Nanobody mutations at the surface of an AF-9 homolog

A loop tryptophan, offering a broad aromatic face, is the most distinctive residue of this site on the Protein AF-9 homolog from Pleistophoridae. The binder is a 122-residue nanobody.

Target, possibly one domain of the protein: MKRVEDVNITRSILIGTSATLIKNPTTDNTHTWKFYIKSPTNTPMHYISKAVLTLHETFKEPVRTITHPFILEEKGWGEFNINVKLYFNDLNEKFITFSHFLKLYGENNEDIVVNEKRETIVFRSPSKRLYDMLGDEEMCDDGSDEERIESALRYVLKKYEELP

Starting nanobody: QVQLVESGGGLVQAGGSLRLSCAASGSTFSRYYMGWYRQAPGKQRELVAVILINGSTYYADSVEGRSTISSDNAKNTVYLQLSSLKPEDTAVYYCNAIYGPGGGGGEADSYWGQGTQVTVSS

Predicted starting complex, target first:
């Protein structure tokens, strides 16, 4: 496994849920909701292979695996944290873990309650395969990542100039 | 076993106020969403107000600005204060408790009171 030394690459994703009240429920479920992962710059996120979600134990088969387009639709009655394991399209890259709070009730009478957060992924000295995959997608337009992106681009351009 | 007992309903003239109480026994409701629903004759049961586990409150449009839900955890009691009552508020009011986290299967640890009648005369 060849790694790209002394390079840190940052990517941003949006992790969110949206929930809608079932106005006249016929079960104990009070809401329909959707979990999603999306790119803030509308890139396809091909560097992500799958997400494994752990829901509350009351769900049938609470460990759920989702792939592109990274959407899970469900129903529920209570708010809880969804544990997320995010896997990459390079088996030598470790998954990352984060928690997402499923918000069902908002501050007003809006029909849809959204809880969405930006998560930052840092790839430190990634494998060559992952580095190339990350380079094939549009760069994130996040000012906080600008200097890191610029350094990575200069490094890549330098390497391509050295090719015969 | 959680038991919920509503009280405070009755006959009131339009423009009046009532305070409904829901006393819980058998367990504390600190891990429960506590709510009030109502059902008028010939209509489906509808949400009135919910107090969340974190203390935040939610109100249906029909009662927003005219109602306050609150809790007294020491007494295991949830209150619904209704003011500026209208004939359209006439219904049986039910207290509800649903254990916080969950979904998917359609069965929660949930409990309903037997209801208290509110009648608003014009």
């Amino acid at each position: 496994m060849k790694r790209v030394e002394d390079v840190n690459i940052t990517r941003s994703i949006l992790i969110g849920t949206s929930a809608t009240l079932i106005k006249n429920p016929t079960t104990d479920n009070t809401h329909t909701w959707k979990f999603y992962i999306k790119s803030p710059t509308n890139t396809p996120m091909h560097y992500i292979s799958k997400a494994v979600l752990t829901l509350h134990e009351t769900f049938k088969e609470p460990v759920r695996t989702i792939t592109h387009p990274f959407i899970l639709e469900e129903k529920g009655w209570g708010e809880f944290n969804i544990n997320v394991k995010l896997y990459f399209n390079d088996l030598n890259e470790k998954f990352i873990t984060f928690s997402h709070f499923l918000k069902l009730y908002g501050e007003n009478n809006e029909d849809i309650v959204v809880n969405e957060k930006r998560e930052t992924i840092v790839f430190r000295s990634p494998s060559k395969r992952l580095y190339d995959m990350l380079g094939d997608e549009e760069m994130c337009d996040d000012g906080s990542d600008e200097e890191r992106i610029e350094s990575a681009l200069r490094y890549v351009l330098k390497k391509y100039e050295e090719l015969p | 076993q959680v038991q919920l007992v509503e009280s405070g309903g009755g006959l009131v003239q339009a423009g009046g106020s009532l305070r409904l109480s829901c006393a819980a026994s058998g367990s504390t409701f600190s891990r429960y969403y506590m709510g009030w629903y109502r059902q008028a004759p010939g209509k489906q049961r509808e949400l009135v107000a919910v107090i969340l586990i974190n203390g935040s409150t939610y109100y249906a449009d029909s009662v927003e600005g005219r109602s306050t839900i609150s809790s007294d955890n020491a007494k295991n009691t949830v209150y619904l204060q209704l003011s500026s009552l209208k004939p359209e508020d006439t219904a049986v009011y039910y207290c509800n408790a649903i254990y916080g986290p969950g979904g998917g299967g359609g069965e929660a640890d949930s409990y309903w009171g037997q209801g208290t009648q509110v009648t608003v005369s014009s």

All structures and binding changes here are computed predictions, not measurements. Numbering is sequential along each chain, without an antibody scheme, and residues belong to the binder unless marked as the target's.

At the start, CDR3 lays I98 and A108 against target W77, while its glycine-rich stretch makes backbone hydrogen bonds nearby. Y33 in CDR1 meets target G78 and E79, and L52 and Y58 in CDR2 rest on target Y105.

Variant 1. If S56→G + Y58→F + E107→T were made, binding would probably improve. Without its hydroxyl, residue 58 still rests on target Y105 but leaves target N109. Residue 56 in CDR2 has no steady partner in either form, and residue 107 in CDR3 only grazes target D28 and W77. The contacts do not explain the gain. All three mutations carry forward.

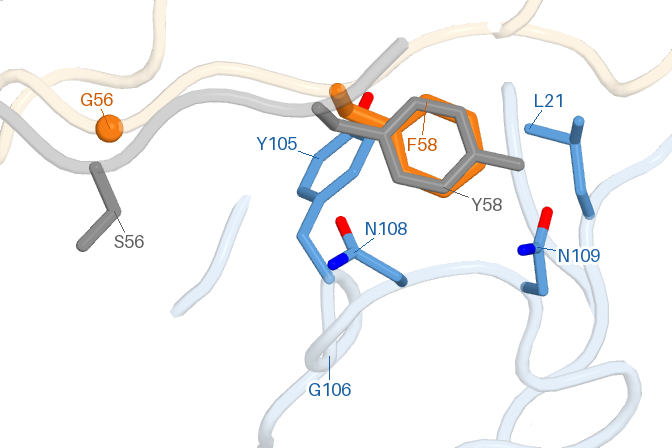
Y58→F and S56→G near target L21, Y105 and N109, with old side chains gray, new ones orange and target residues blue. The close-ups each come from a single predicted structure, whose polar contacts are dashed; the description keeps to bonds found in a majority of the models.

Variant 2. When Y33→I + L52→I + G100→A is modeled, the complex is greatly destabilized relative to the best design so far, and no reliable pose emerges. Isoleucine cannot reproduce the ring packing of Y33 on target G78 and Y105, or its hydrogen bonds to target E79. Alanine may also constrain the CDR3 backbone where G100 bonds to target W77.

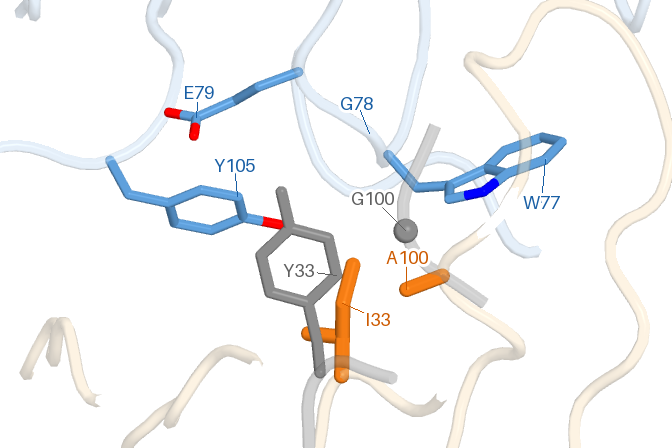
Y33→I and G100→A beside target W77, G78, E79 and Y105.

Variant 3. Next is Y33→F + F58→Y + Y99→F. Predicted affinity: much worse. Residue 33 trades its earlier partners for target T30, residue 58 leaves target Y105, and residue 99 in CDR3 loses its backbone bond to target W77. The missing hydroxyl at 33 is a plausible cause, but it is not tested alone.

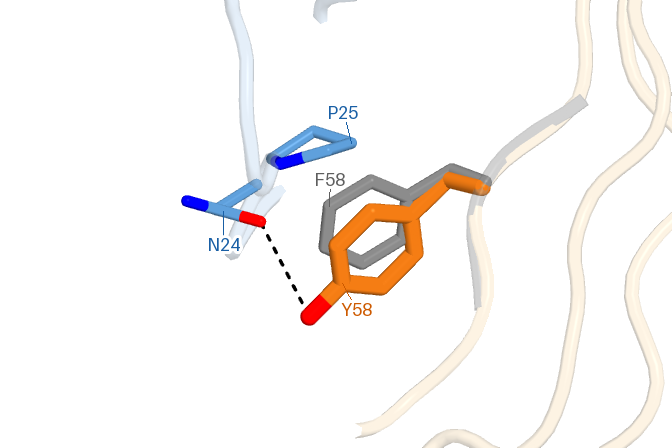
F58→Y near target N24 and P25, with the old binder laid onto the new pose.

Variant 4. With L52→I + P101→N + G106→D, binding would probably be severely compromised. Residue 52 stays against target Y105. In CDR3, however, the proline's packing on target H56 and the backbone bond from G106 to target T58 both fade to glancing contacts. Replacing a rigid proline and a flexible glycine may change the loop's preferred shape.

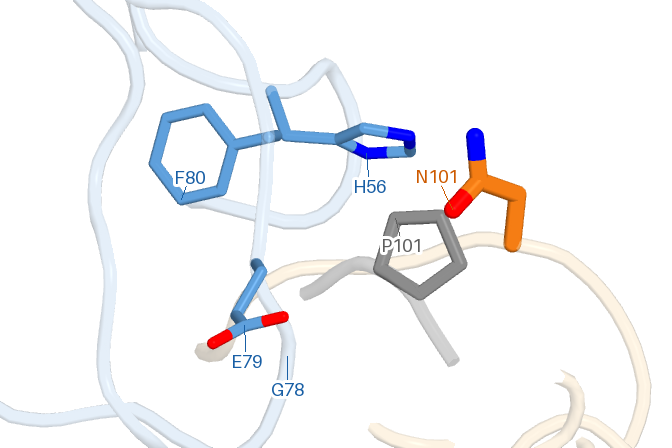
P101→N beside target H56, G78, E79 and F80.

Variant 5. Modeling Y33→F + G103→L + G104→S strongly destabilizes the complex and leaves the binder's placement uncertain. Previously the G103 backbone bonds to target T58, and G104 to target N29 and K75. Added side chains may crowd this close approach, though Y33 also loses its hydroxyl again.

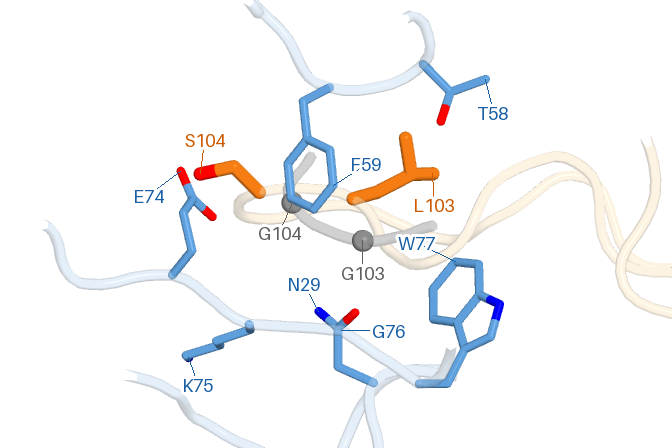
G103→L and G104→S near target N29, T58, K75 and W77.

Variant 6. Next is I53→E + T107→E + S110→T. Predicted affinity: far lower, with no dependable pose. Little direct contact is at stake, since I53 in CDR2 has no steady partner and T107 and S110 only brush the area around target D28. Two new negative charges might be repelled by that aspartate or unsettle the binder's loops, but this is conjecture.

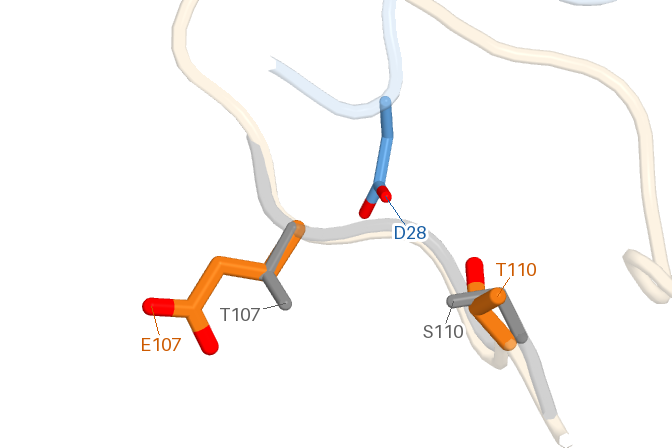
S110→T and T107→E near target D28.

Variant 7. If G103→V were made alone, binding would probably weaken. The backbone bond to target T58 gives way to one with target K60, and valine leans on target W77. The pose shifts, separating Y33 from target Y105 and framework Q44 and R45 from target N24. The new hydrophobic contact apparently fails to repay those losses.

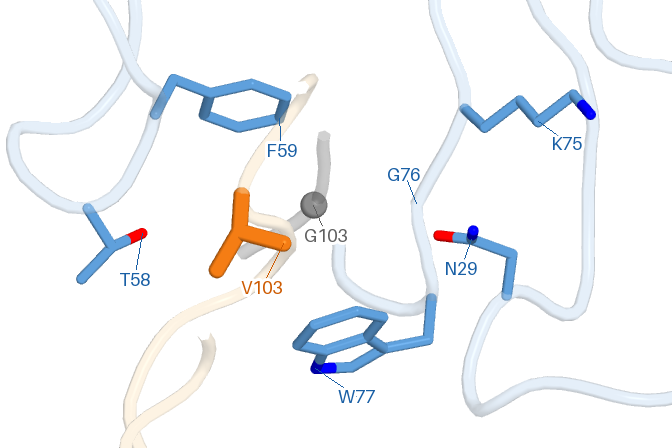
G103→V near target T58, F59, K75 and W77.

Variant 8. When G102→T is modeled, the stability of the complex is about unchanged. Glycine's backbone bonds to target W77 and G78 become light contacts with target H56 and T58. The binder shifts, bringing Y32 onto target W77, Y33 onto target T30 and Y37 onto target P25, which may compensate. The mutation is not kept.

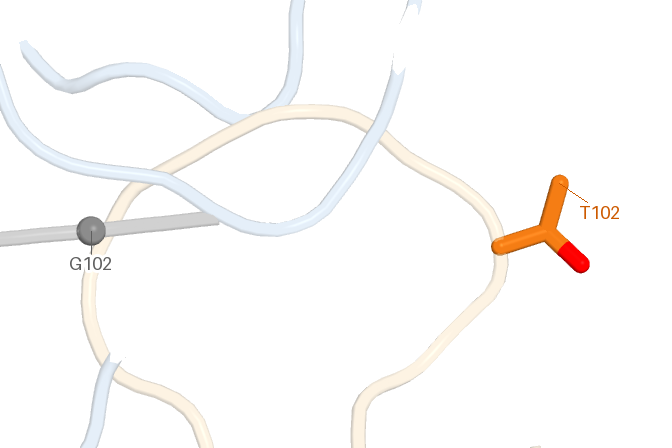
G102→T, with the old binder laid onto the new pose and no target residue close enough to draw.

Variant 9. Next is Y33→N + G103→P + A108→G. Expected affinity: sharply reduced, and no pose can be trusted. Asparagine lacks the ring that covers target G78 and Y105, and glycine lacks the methyl that A108 sets against target D28 and W77. Proline restricts the backbone that bonds to target T58. These effects cannot be separated here.

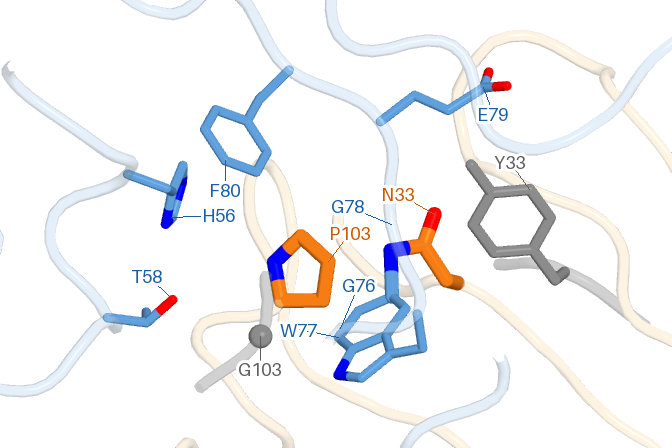
G103→P and Y33→N near target H56, T58, W77, G78 and E79.

Variant 10. With Y33→N + F58→Y + G102→P, binding would probably suffer greatly. The new contacts cannot be placed reliably. Besides the loss of the Y33 ring and an added hydroxyl near target Y105, proline removes the amide hydrogen at 102, which may disrupt backbone pairing with target W77 and G78.

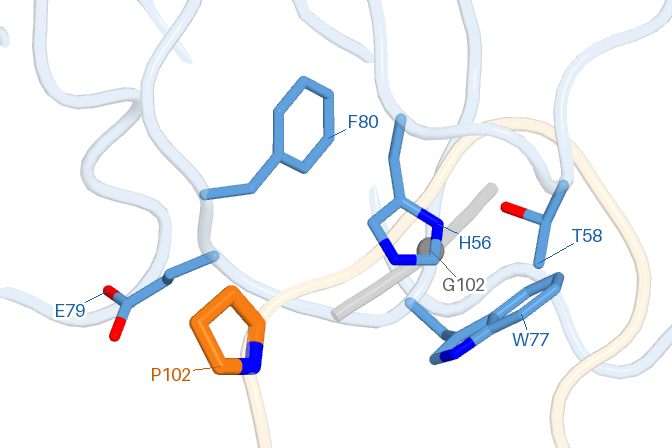
G102→P near target H56, T58 and W77, with the variant laid onto the earlier design's pose.

Variant 11. When L52→Y is modeled, the complex is stabilized. Leucine reaches only target Y105, whereas tyrosine lies against both target H31 and Y105, suggesting that a larger, flat ring suits this aromatic pair. The interface also rearranges: Y33 moves from target G78 and Y105 to target T30, while framework Y37 and L47 engage target P25 and K23, respectively. Y52 joins the best design so far.

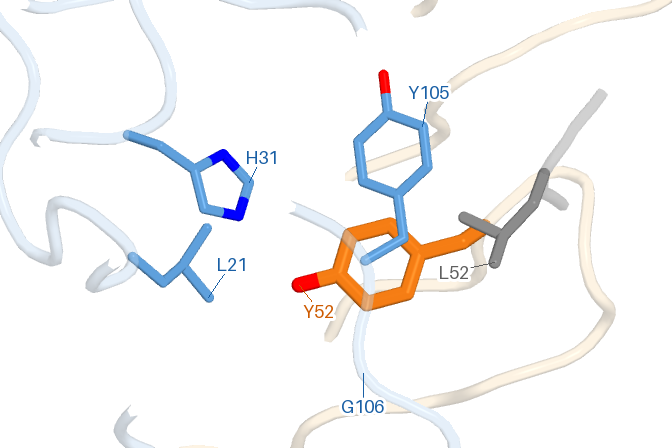
L52→Y beside target L21, H31, Y105 and G106.

Variant 12. Next is F58→Y. Predicted affinity: roughly maintained. By now the ring at 58 sits among target L21, K23, N109, E110 and D111. Tyrosine keeps these contacts and adds a hydrogen bond to target K23, perhaps worth little because water can satisfy the same groups. F58 stays.

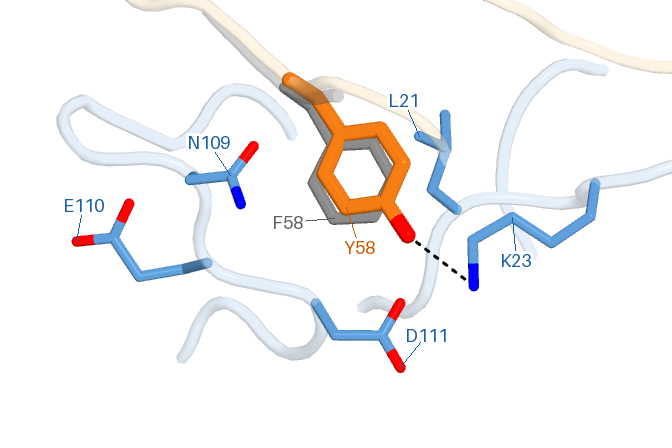
F58→Y among target L21, K23, N109, E110 and D111.

Variant 13. If G56→Y + P101→A + G104→Y were made, binding would probably be badly compromised. No credible pose results. G56 only skims the target, but P101 holds target H56 and W77, and G104 bonds to target N29 and K75. Bulky rings may not fit where the glycines sit, and losing the proline may loosen CDR3.

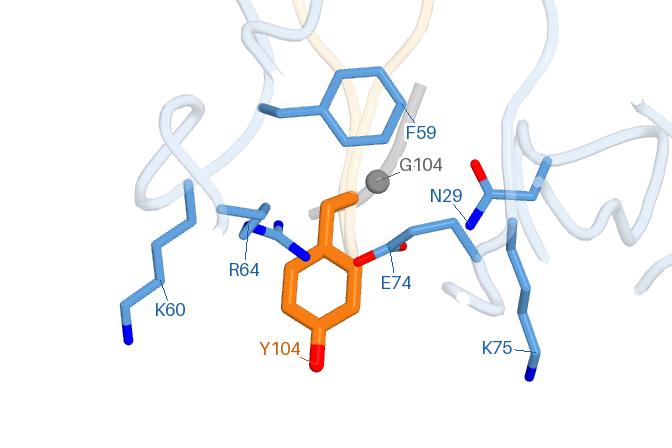
G104→Y near target N29, F59, E74 and K75.

Variant 14. Modeling G56→A + F58→Y + G103→P stabilizes the complex. Residue 103 exchanges its bond to target T58 for packing on target H56, G78 and F80 and backbone bonds with target W77 and G78. Y32 also settles onto target W77 and G78. A56 makes only slight contact, and Y58 adds the bond to target K23 that seems neutral alone. Proline is therefore the likeliest contributor, although it is never isolated and fares poorly with other partners in variant 9. All three mutations carry forward.

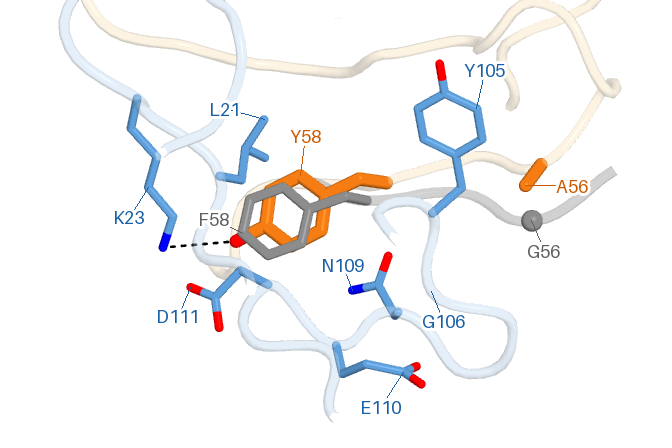
F58→Y and G56→A near target L21, K23, Y105, G106 and N109.

Variant 15. Next is Y32→L + Y58→H + G105→A. Predicted affinity: much worse. In CDR1, leucine keeps target W77 but loses target G78. Histidine bonds to target D111 but gives up target K23 and E110, while residue 105 in CDR3 makes only light contacts in either form. Smaller side chains at 32 and 58 may cover too little surface.

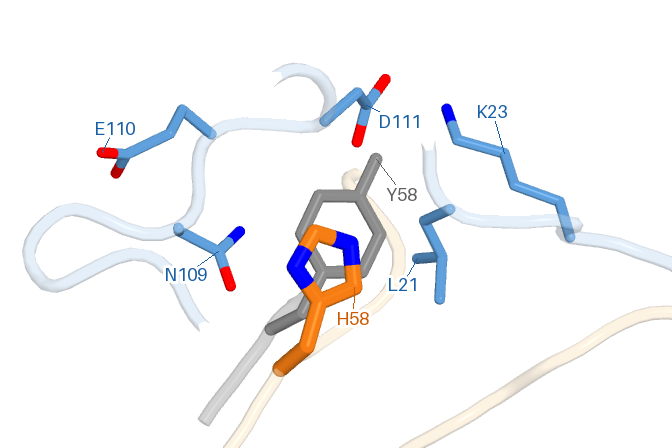
Y58→H among target L21, K23, N109, E110 and D111.

The best design overall is variant 14, predicted to bind far better than the start. Its net mutations are L52→Y + S56→A + G103→P + E107→T.

Final nanobody: QVQLVESGGGLVQAGGSLRLSCAASGSTFSRYYMGWYRQAPGKQRELVAVIYINGATYYADSVEGRSTISSDNAKNTVYLQLSSLKPEDTAVYYCNAIYGPGPGGGTADSYWGQGTQVTVSS

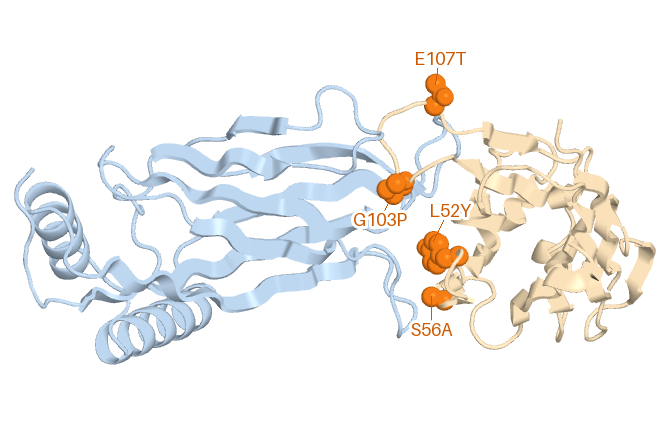
The final complex, with the target pale blue, the binder pale orange and side chains that differ from the start as orange spheres.

For this target, the predictions favor broad aromatic side chains in CDR2. Tyrosine at 52, spanning target H31 and Y105, is the only improvement shown by a single mutation. At 58, phenylalanine and tyrosine serve about equally against target L21, K23 and N109. Around target W77, the favored arrangement combines packing by Y32, I98 and A108 with backbone hydrogen bonds from proline at 103 and glycines at 102, 104 and 106.

The predictions argue against valine at 103. They also discourage replacing Y33, P101 or G104, shrinking the rings at 32 and 58, and adding acids at 53 and 107 together, although these cautions all rest on combined mutations.